The target was an iron-sulfur cluster assembly accessory protein from Nitrospiraceae, or possibly one domain of it, and the binder was a helical miniprotein of 92 residues.

Target sequence: MDSTETTVTPVITLSEAAAKEVKRLINVQGITEGGLRIGVKGGGCSGLSYTVNFDEKISQYDSVFEIDGIKVIVDAKSAIYLQGTQLDFSKDLTGGAFRFVNPNAQKTCGCGESFSA

Starting binder: SNYAKIYELLKEVLRALMGGNKEKAKKTLKELEKIADKVFGDEEIRRLFKRVYEILDKTDDIEEIIEVFFDLWDAVIEVMMEMEEEERRENN

The two are predicted to dock like this:
């Protein structure tokens, strides 16, 4: 079993590449509090919008995980919808972007809003 | 509690939709609506339920239905959080 993708209950996993890029961004942006919020919402441009951003706020309706030393925050609907998916990062395929391998959707829209340069 | 029941029903609807079972999703939504209307009595929530029923009748594209359902989900959670916060302040 892969040591970098799966923890106890596989709601969402991070690929090695994604975890590395998140840690790089935490360091570059000087993020000291909160965690990586991963979610999905309606009202996207062509369907569901996937979101990845750093957030300090955690509610009672959020799930919080630690994955490879990264605190990850997922709201309940996103936890159910994204269950079994992996956050990946690739420069080769997408020009240096995060993306989700999600068996419930064929496409993604609106990723990495808080990862602006 | 009613909040716990609403939360569980929200999850059941989502699981039914992801499983492609529109009939179960609609049945669960009707149960959810009854409780939510009694507990919240909120016009925006009522409007969002109508939108979900409309999209369920309009299309078989599960992702389109889930997109609209997530608007309802977020609104319901927001109201529950506001009501729970108000209850905490009244107890202080």
């Amino acid at each position: 079993m892969d040591s970098t993708e799966t923890t106890v209950t596989p709601v969402i996993t991070l690929s090695e590449a994604a975890a590395k890029e998140v840690k790089r961004l935490i360091n570059v942006q000087g993020i000291t509090e909160g965690g990586l919020r991963i979610g999905v919402k309606g009202g996207g441009c062509s369907g569901l919008s996937y979101t990845v951003n750093f957030d300090e706020k955690i509610s009672q309706y959020d799930s919080v995980f630690e994955i490879d030393g990264i605190k990850v925050i997922v709201d309940a609907k996103s936890a159910i919808y994204l269950q079994g998916t992996q956050l990946d990062f690739s420069k080769d395929l997408t020009g240096g972007a995060f993306r989700f391998v999600n068996p419930n959707a064929q496409k993604t829209c609106g990723c990495g809003e808080s990862f602006s340069a | 509690s009613n909040y716990a029941k609403i939360y569980e029903l929200l999850k059941e609807v989502l699981r039914a939709l992801m499983g492609g079972n529109k009939e179960k999703a609609k049945k669960t939504l009707k149960e959810l609506e009854k409780i939510a209307d009694k507990v919240f009595g909120d016009e925006e929530i009522r409007r969002l339920f109508k939108r979900v029923y409309e999209i369920l009748d309009k299309t078989d594209d599960i992702e389109e239905i889930i997109e609209v359902f997530f608007d309802l989900w977020d609104a319901v959670i927001e109201v529950m959080m506001e009501m729970e916060e108000e209850e905490r302040r009244e107890n202080n």

The site on the target comprised strand residues V40 and K41, a glycine-rich loop from G42 to L48, a second loop from S59 to Y61, and a helical face bearing A76, K77, I80 and Y81. All structures and binding effects described here were computed, and none was measured in a laboratory. Each variant was built on, and compared with, the best design so far, called the working design.

## Variant 1

W73E and D74E altered binder helix 4, where W73 lay against target A76 and K77, and D74 formed a salt bridge with K77. The variant ranked about level with the start and was not kept. In a different pose, E73 hydrogen-bonded to target Y81, while E74 touched K77 but sat near the like-charged target D75. Gains and losses may have cancelled.

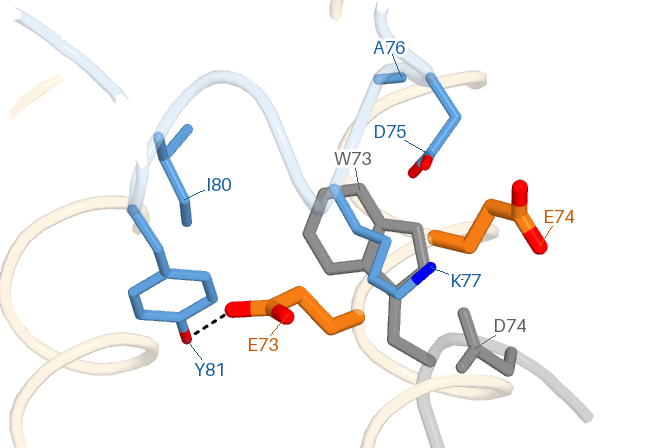
W73E and D74E beside target D75, A76, K77 and Y81, with old side chains in gray, new ones in orange and target residues in blue. These views use one predicted model apiece and draw its polar contacts as dashes; the description keeps to bonds found in a majority of the models.

## Variant 2

K38R changed a helix 2 residue with no stable target contact. E67S shortened a helix 4 glutamate that touched target G42, G47 and L48 and hydrogen-bonded to the G43 backbone. The pair was predicted to bind better and became the working design. S67 hydrogen-bonded to the backbone of target G43, G44 and G47, and binder V68 now reached G44. Glycines leave their backbone exposed, so a small hydroxyl side chain plausibly let this loop settle closer. R38 made no lasting contact, making serine the likelier cause, although it was not tested alone.

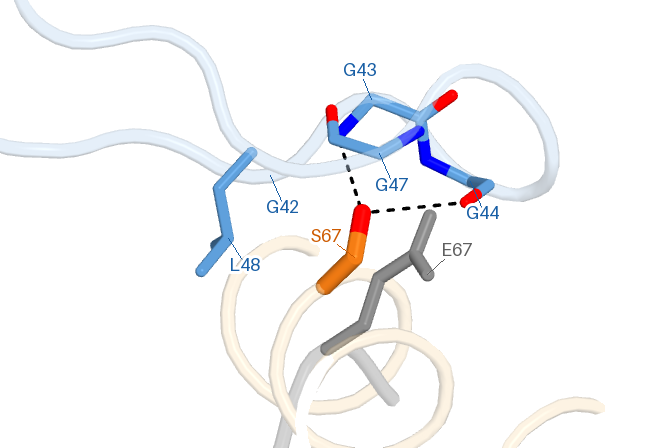
E67S with target G42, G43, G44, G47 and L48.

## Variant 3

L14F enlarged a helix 1 leucine resting on target K77 and I80, and W73G removed the ring that covered A76 and K77. This variant ranked far lower and was discarded. The pose changed, with F14 against target L48, I80 and Y81, and G73 only grazing Y81. Added bulk, the lost ring or glycine's weakening of the helix could each have contributed.

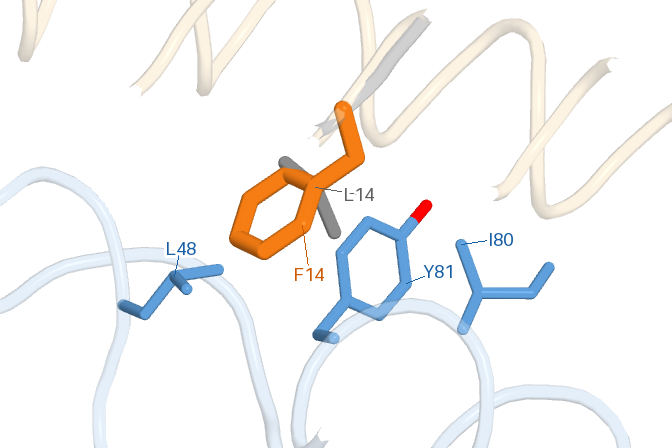
L14F with target L48, I80 and Y81, the old binder overlaid on the new pose.

## Variant 4

K11R replaced a helix 1 lysine touching target I80. F70K replaced the helix 4 phenylalanine seated among target V40, K41, L48, K77 and Y81. Predicted binding was far worse, and both were dropped. The binder could not be placed reliably. A positive charge in a largely nonpolar pocket flanked by lysines seemed a likelier cause than the conservative change at position 11.

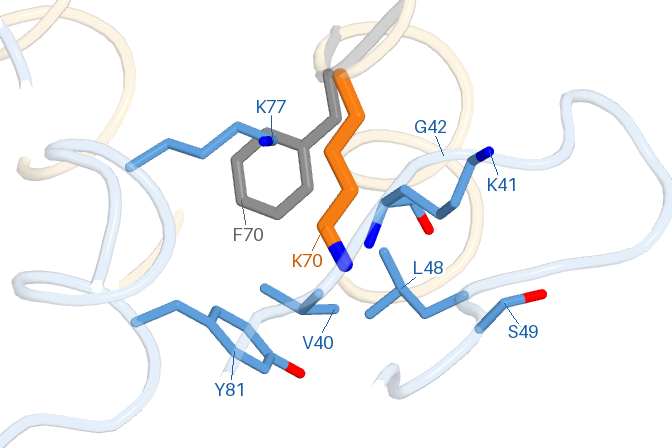
F70K overlaid on the earlier pose, with target V40, K41, L48, K77 and Y81.

## Variant 5

S67R replaced the serine bonded to the target's glycine-rich loop, and E84A removed a helix 4 glutamate hydrogen-bonded to target Q60 and Y61. The variant ranked lower and was set aside. R67 touched target G42, G47 and L48 without the backbone bonds, and A84 scarcely reached Q60. Losing hydrogen bonds at both ends of the interface probably accounted for the decline.

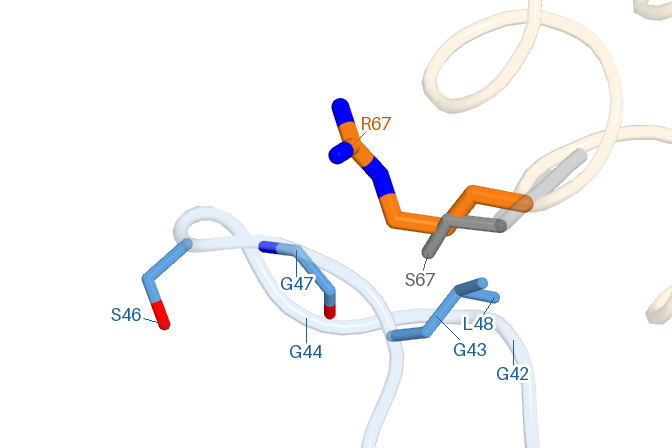
S67R with target G42, G43, G44, G47 and L48.

## Variant 6

R15D changed a helix 1 arginine lying on target I80, while D74N neutralized the partner of target K77. The resulting design was predicted to bind worse and was not retained. D15 hardly touched I80, and N74 offered K77 a hydrogen bond in place of the salt bridge. Either the shorter reach or the lost charge pairing could have been responsible.

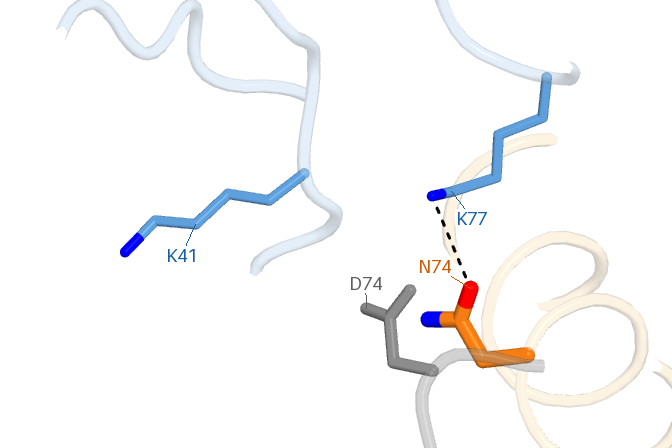
D74N with target K41 and K77.

## Variant 7

W73S removed the ring over target A76 and K77, and M80F replaced a helix 4 methionine resting on target Y61. The variant ranked far below the working design and was abandoned. In an altered pose, S73 hydrogen-bonded to target Y81 and F80 had no consistent contact. As in variant 3, a very small residue at position 73 may have left the target helix unsupported, though both results involved a second change.

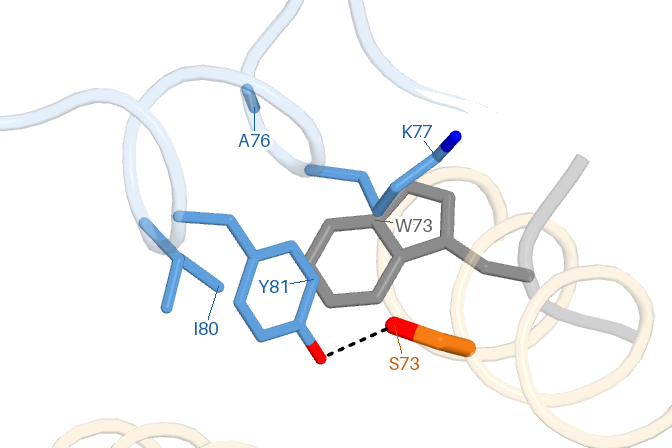
W73S with target A76, K77, I80 and Y81.

## Variant 8

E63P changed a helix 4 glutamate touching target L48, and D74Q replaced the aspartate paired with target K77. The combination ranked lower and was dropped. Both new residues made only glancing contact with those partners. The salt bridge was again absent, and proline may also have distorted the helix.

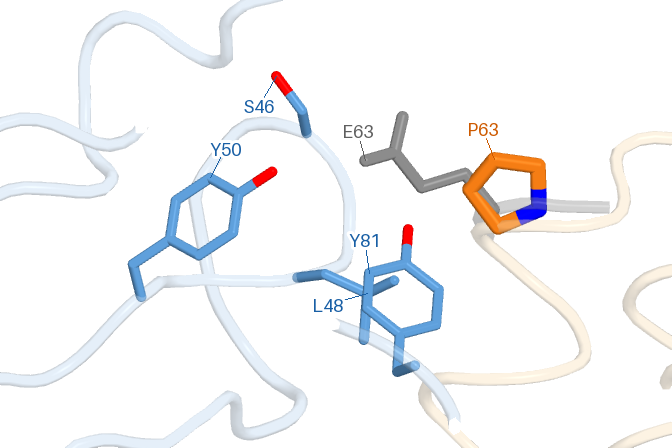
E63P with target S46, L48, Y50 and Y81.

## Variant 9

R15W and M18W placed tryptophans on helix 1, where R15 touched target I80 and M18 touched both I80 and Y81. Binding was predicted to be worse, so neither was kept. W15 still met I80, but W18 met only Y81. Binder K11 lost I80 and binder I66 lost Y81, suggesting that the rigid rings disturbed the fit of their neighbors.

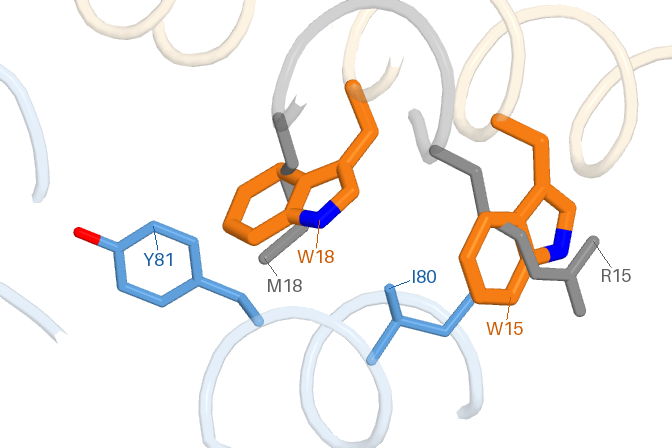
R15W and M18W with target I80 and Y81.

## Variant 10

E63L replaced the glutamate beside target L48, and W73Y substituted a smaller ring over target A76 and K77. The ranking barely moved, and the working design stood. L63 lay against target Y81 and Q106, while Y73 stayed on K77 and hydrogen-bonded to its backbone. These contacts may have offset those that binder S67 and V68 lost with target G44.

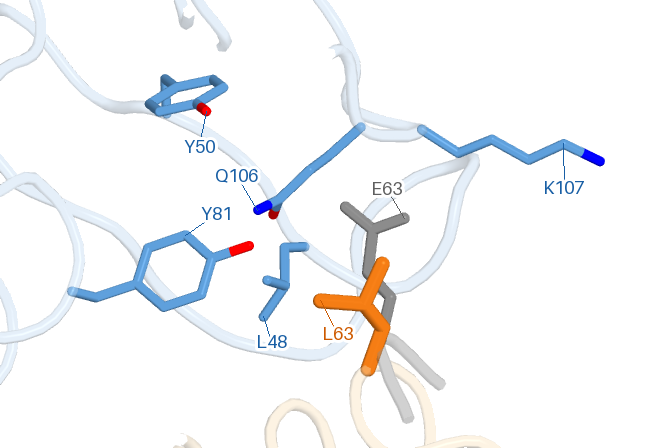
E63L with target L48, Y50, Y81 and Q106.

## Variant 11

E64Q altered a helix 4 residue that only brushed target G44, and F70N replaced the ring in the pocket formed by target V40, K41, L48, K77 and Y81. The pair was predicted to bind far worse and was discarded. No dependable pose emerged. Asparagine is uncharged, so this result and variant 4 together pointed to a need for nonpolar bulk at position 70.

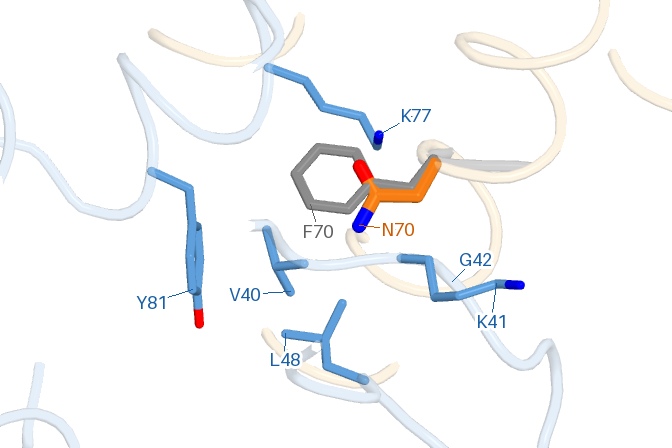
F70N overlaid on the earlier pose, with target V40, K41, L48, K77 and Y81.

## Variant 12

F70W enlarged the ring in that pocket, and D74T removed the carboxylate paired with target K77. This variant ranked lower and was not adopted. W70 hydrogen-bonded to the target V40 backbone but lost K41 and L48, and T74 scarcely met K77. Binder S67 also lost its bonds to target G43 and G44, so the larger ring may have displaced the loop.

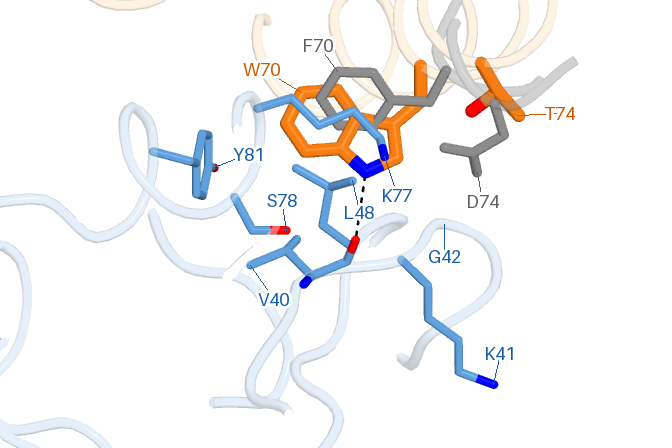
F70W and D74T with target V40, K41, L48, K77 and Y81.

## Variant 13

N2L changed a helix 1 residue outside the interface, and W73F replaced the tryptophan on target A76 and K77. Predicted binding was much the same, and the changes were not carried forward. L2 remained uninvolved and F73 kept both contacts, suggesting that a single ring sufficed. Binder S67 and V68 lost some loop contacts without evident cost.

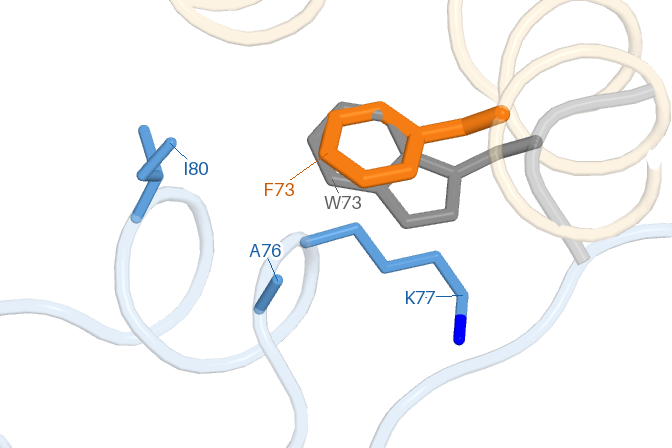
W73F with target A76, K77 and I80.

## Variant 14

K11D reversed the charge of a residue touching target I80, and S67M replaced the serine bonded to target G43, G44 and G47. The variant was predicted to bind worse and was set aside. D11 still touched I80. M67 lay against G47 and L48 but, like arginine earlier, made none of the backbone bonds, strengthening the case for serine.

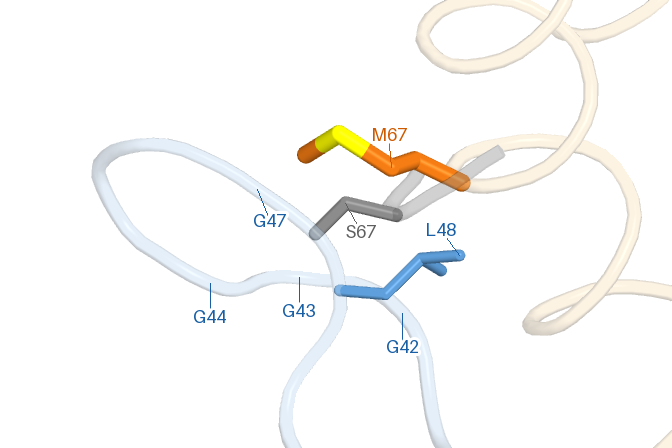
S67M with target G42, G43, G44, G47 and L48.

## Variant 15

Y7K replaced a helix 1 tyrosine resting on target Y61 and A76, while F70W again enlarged the pocket phenylalanine. The design ranked far lower and was dropped. K7 retained only Y61, and W70 kept target V40 and K77 but lost K41, L48 and Y81. Binder S67 lost the same contacts as in variant 12, implicating the shared tryptophan, although lysine may have added to the cost.

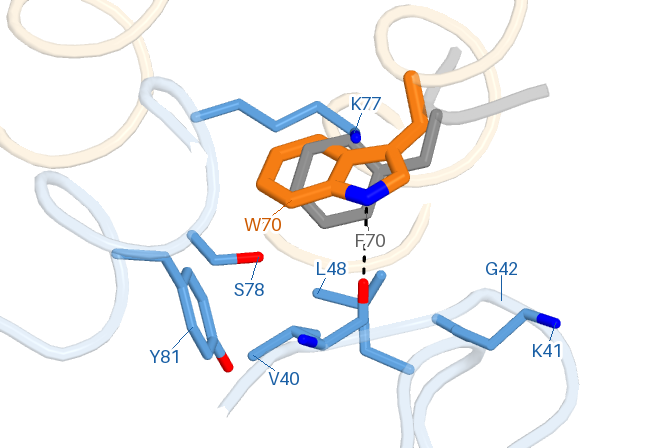
F70W with target V40, K41, L48, K77 and Y81.

## Variant 16

Y7N shortened the residue lying on target Y61 and A76, and N92Q changed the binder's last residue, which had no stable target contact. The variant ranked higher and became the working design. N7 only grazed Y61, and Q92 stayed out of the interface. The contacts did not explain the gain, though they suggested that the tyrosine was dispensable.

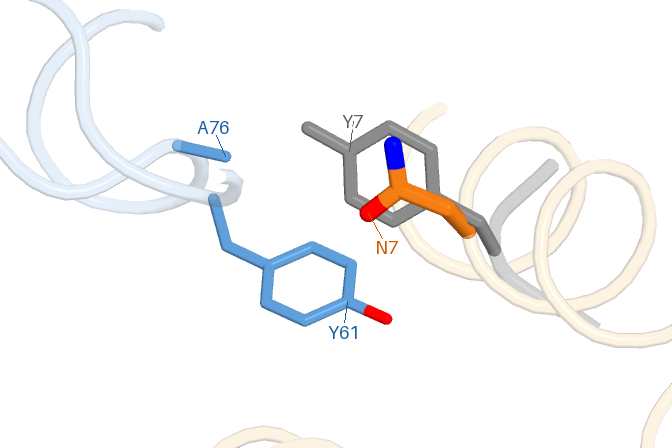
Y7N with target Y61 and A76.

## Variant 17

R51Q changed a helix 3 arginine that brushed target G44, and D74E lengthened the acid paired with target K77. The two designs ranked about equally, so the working design remained. Q51 made no lasting contact, while E74 preserved the salt bridge and also touched target K41. Charge therefore seemed to matter more than length at position 74.

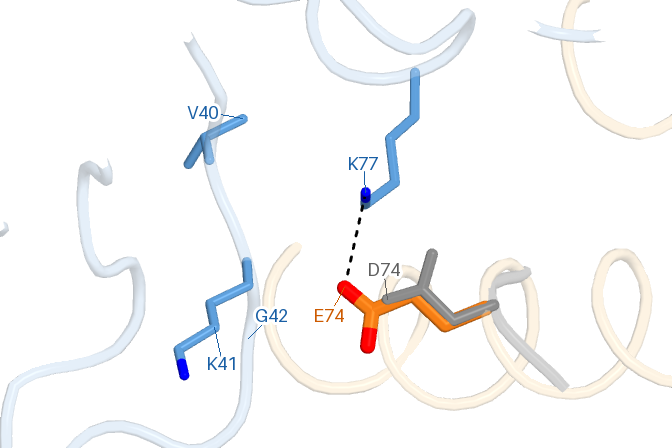
D74E with target V40, K41, G42 and K77.

## Variant 18

M81E replaced a helix 4 methionine lying against target S59 and Y61, and E90A changed a residue farther along, clear of the target. Predicted binding was essentially unchanged, and neither was kept. E81 hydrogen-bonded to S59 and still lay on Y61, while A90 remained uninvolved. This edge of the site apparently accepted a long side chain of either polarity.

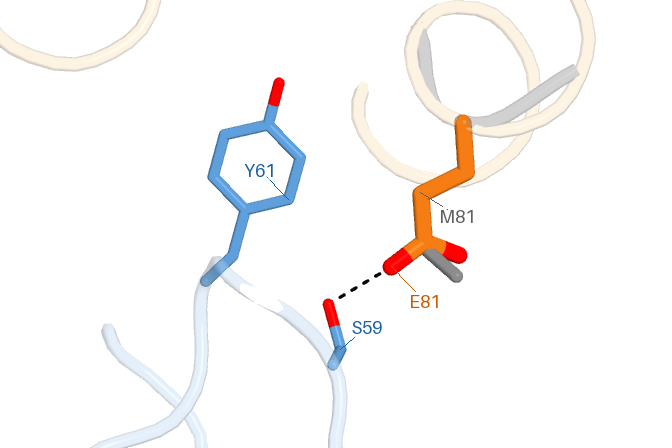
M81E with target S59 and Y61, the old binder overlaid on the new pose.

## The final design and the target's preferences

Variant 16 was the best design overall, carrying Y7N, K38R, E67S and N92Q. It ranked above the start, and its interface was predicted with confidence.

Final binder: SNYAKINELLKEVLRALMGGNKEKAKKTLKELEKIADRVFGDEEIRRLFKRVYEILDKTDDIEEIISVFFDLWDAVIEVMMEMEEEERRENQ

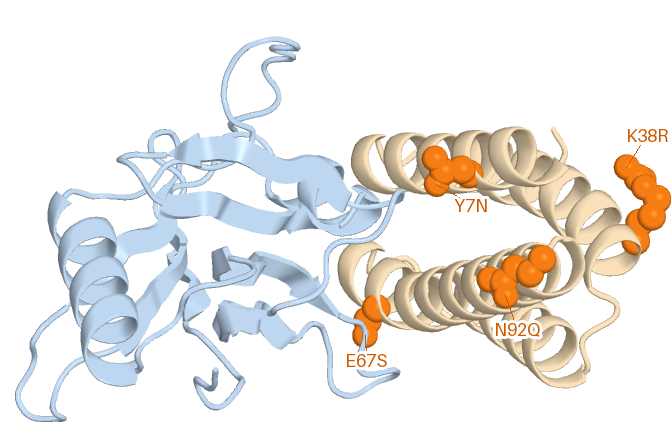
The final complex, with the target in pale blue, the binder in pale orange and side chains that differ from the start as orange spheres.

Because changes came in pairs, the preferences at single positions remained inferences. The predictions favored a core on binder helix 4: phenylalanine at 70 in the pocket between target V40, L48 and Y81, serine at 67 against the glycine-rich backbone, and an acid at 74 beside target K77. Tryptophan, tyrosine or phenylalanine served at binder position 73, while glutamate was tolerated there only in a different pose. Around this core, binder K11, L14, R15 and M18 covered target I80, and binder I77, M80, M81 and E84 met target Y61. Position 7 did not need a ring, and position 81 accepted glutamate.

The predictions disfavored polar residues or tryptophan at binder position 70, long side chains at 67, neutral replacements at 74, glycine or serine at 73, and added aromatic bulk on the helix 1 face that met target I80.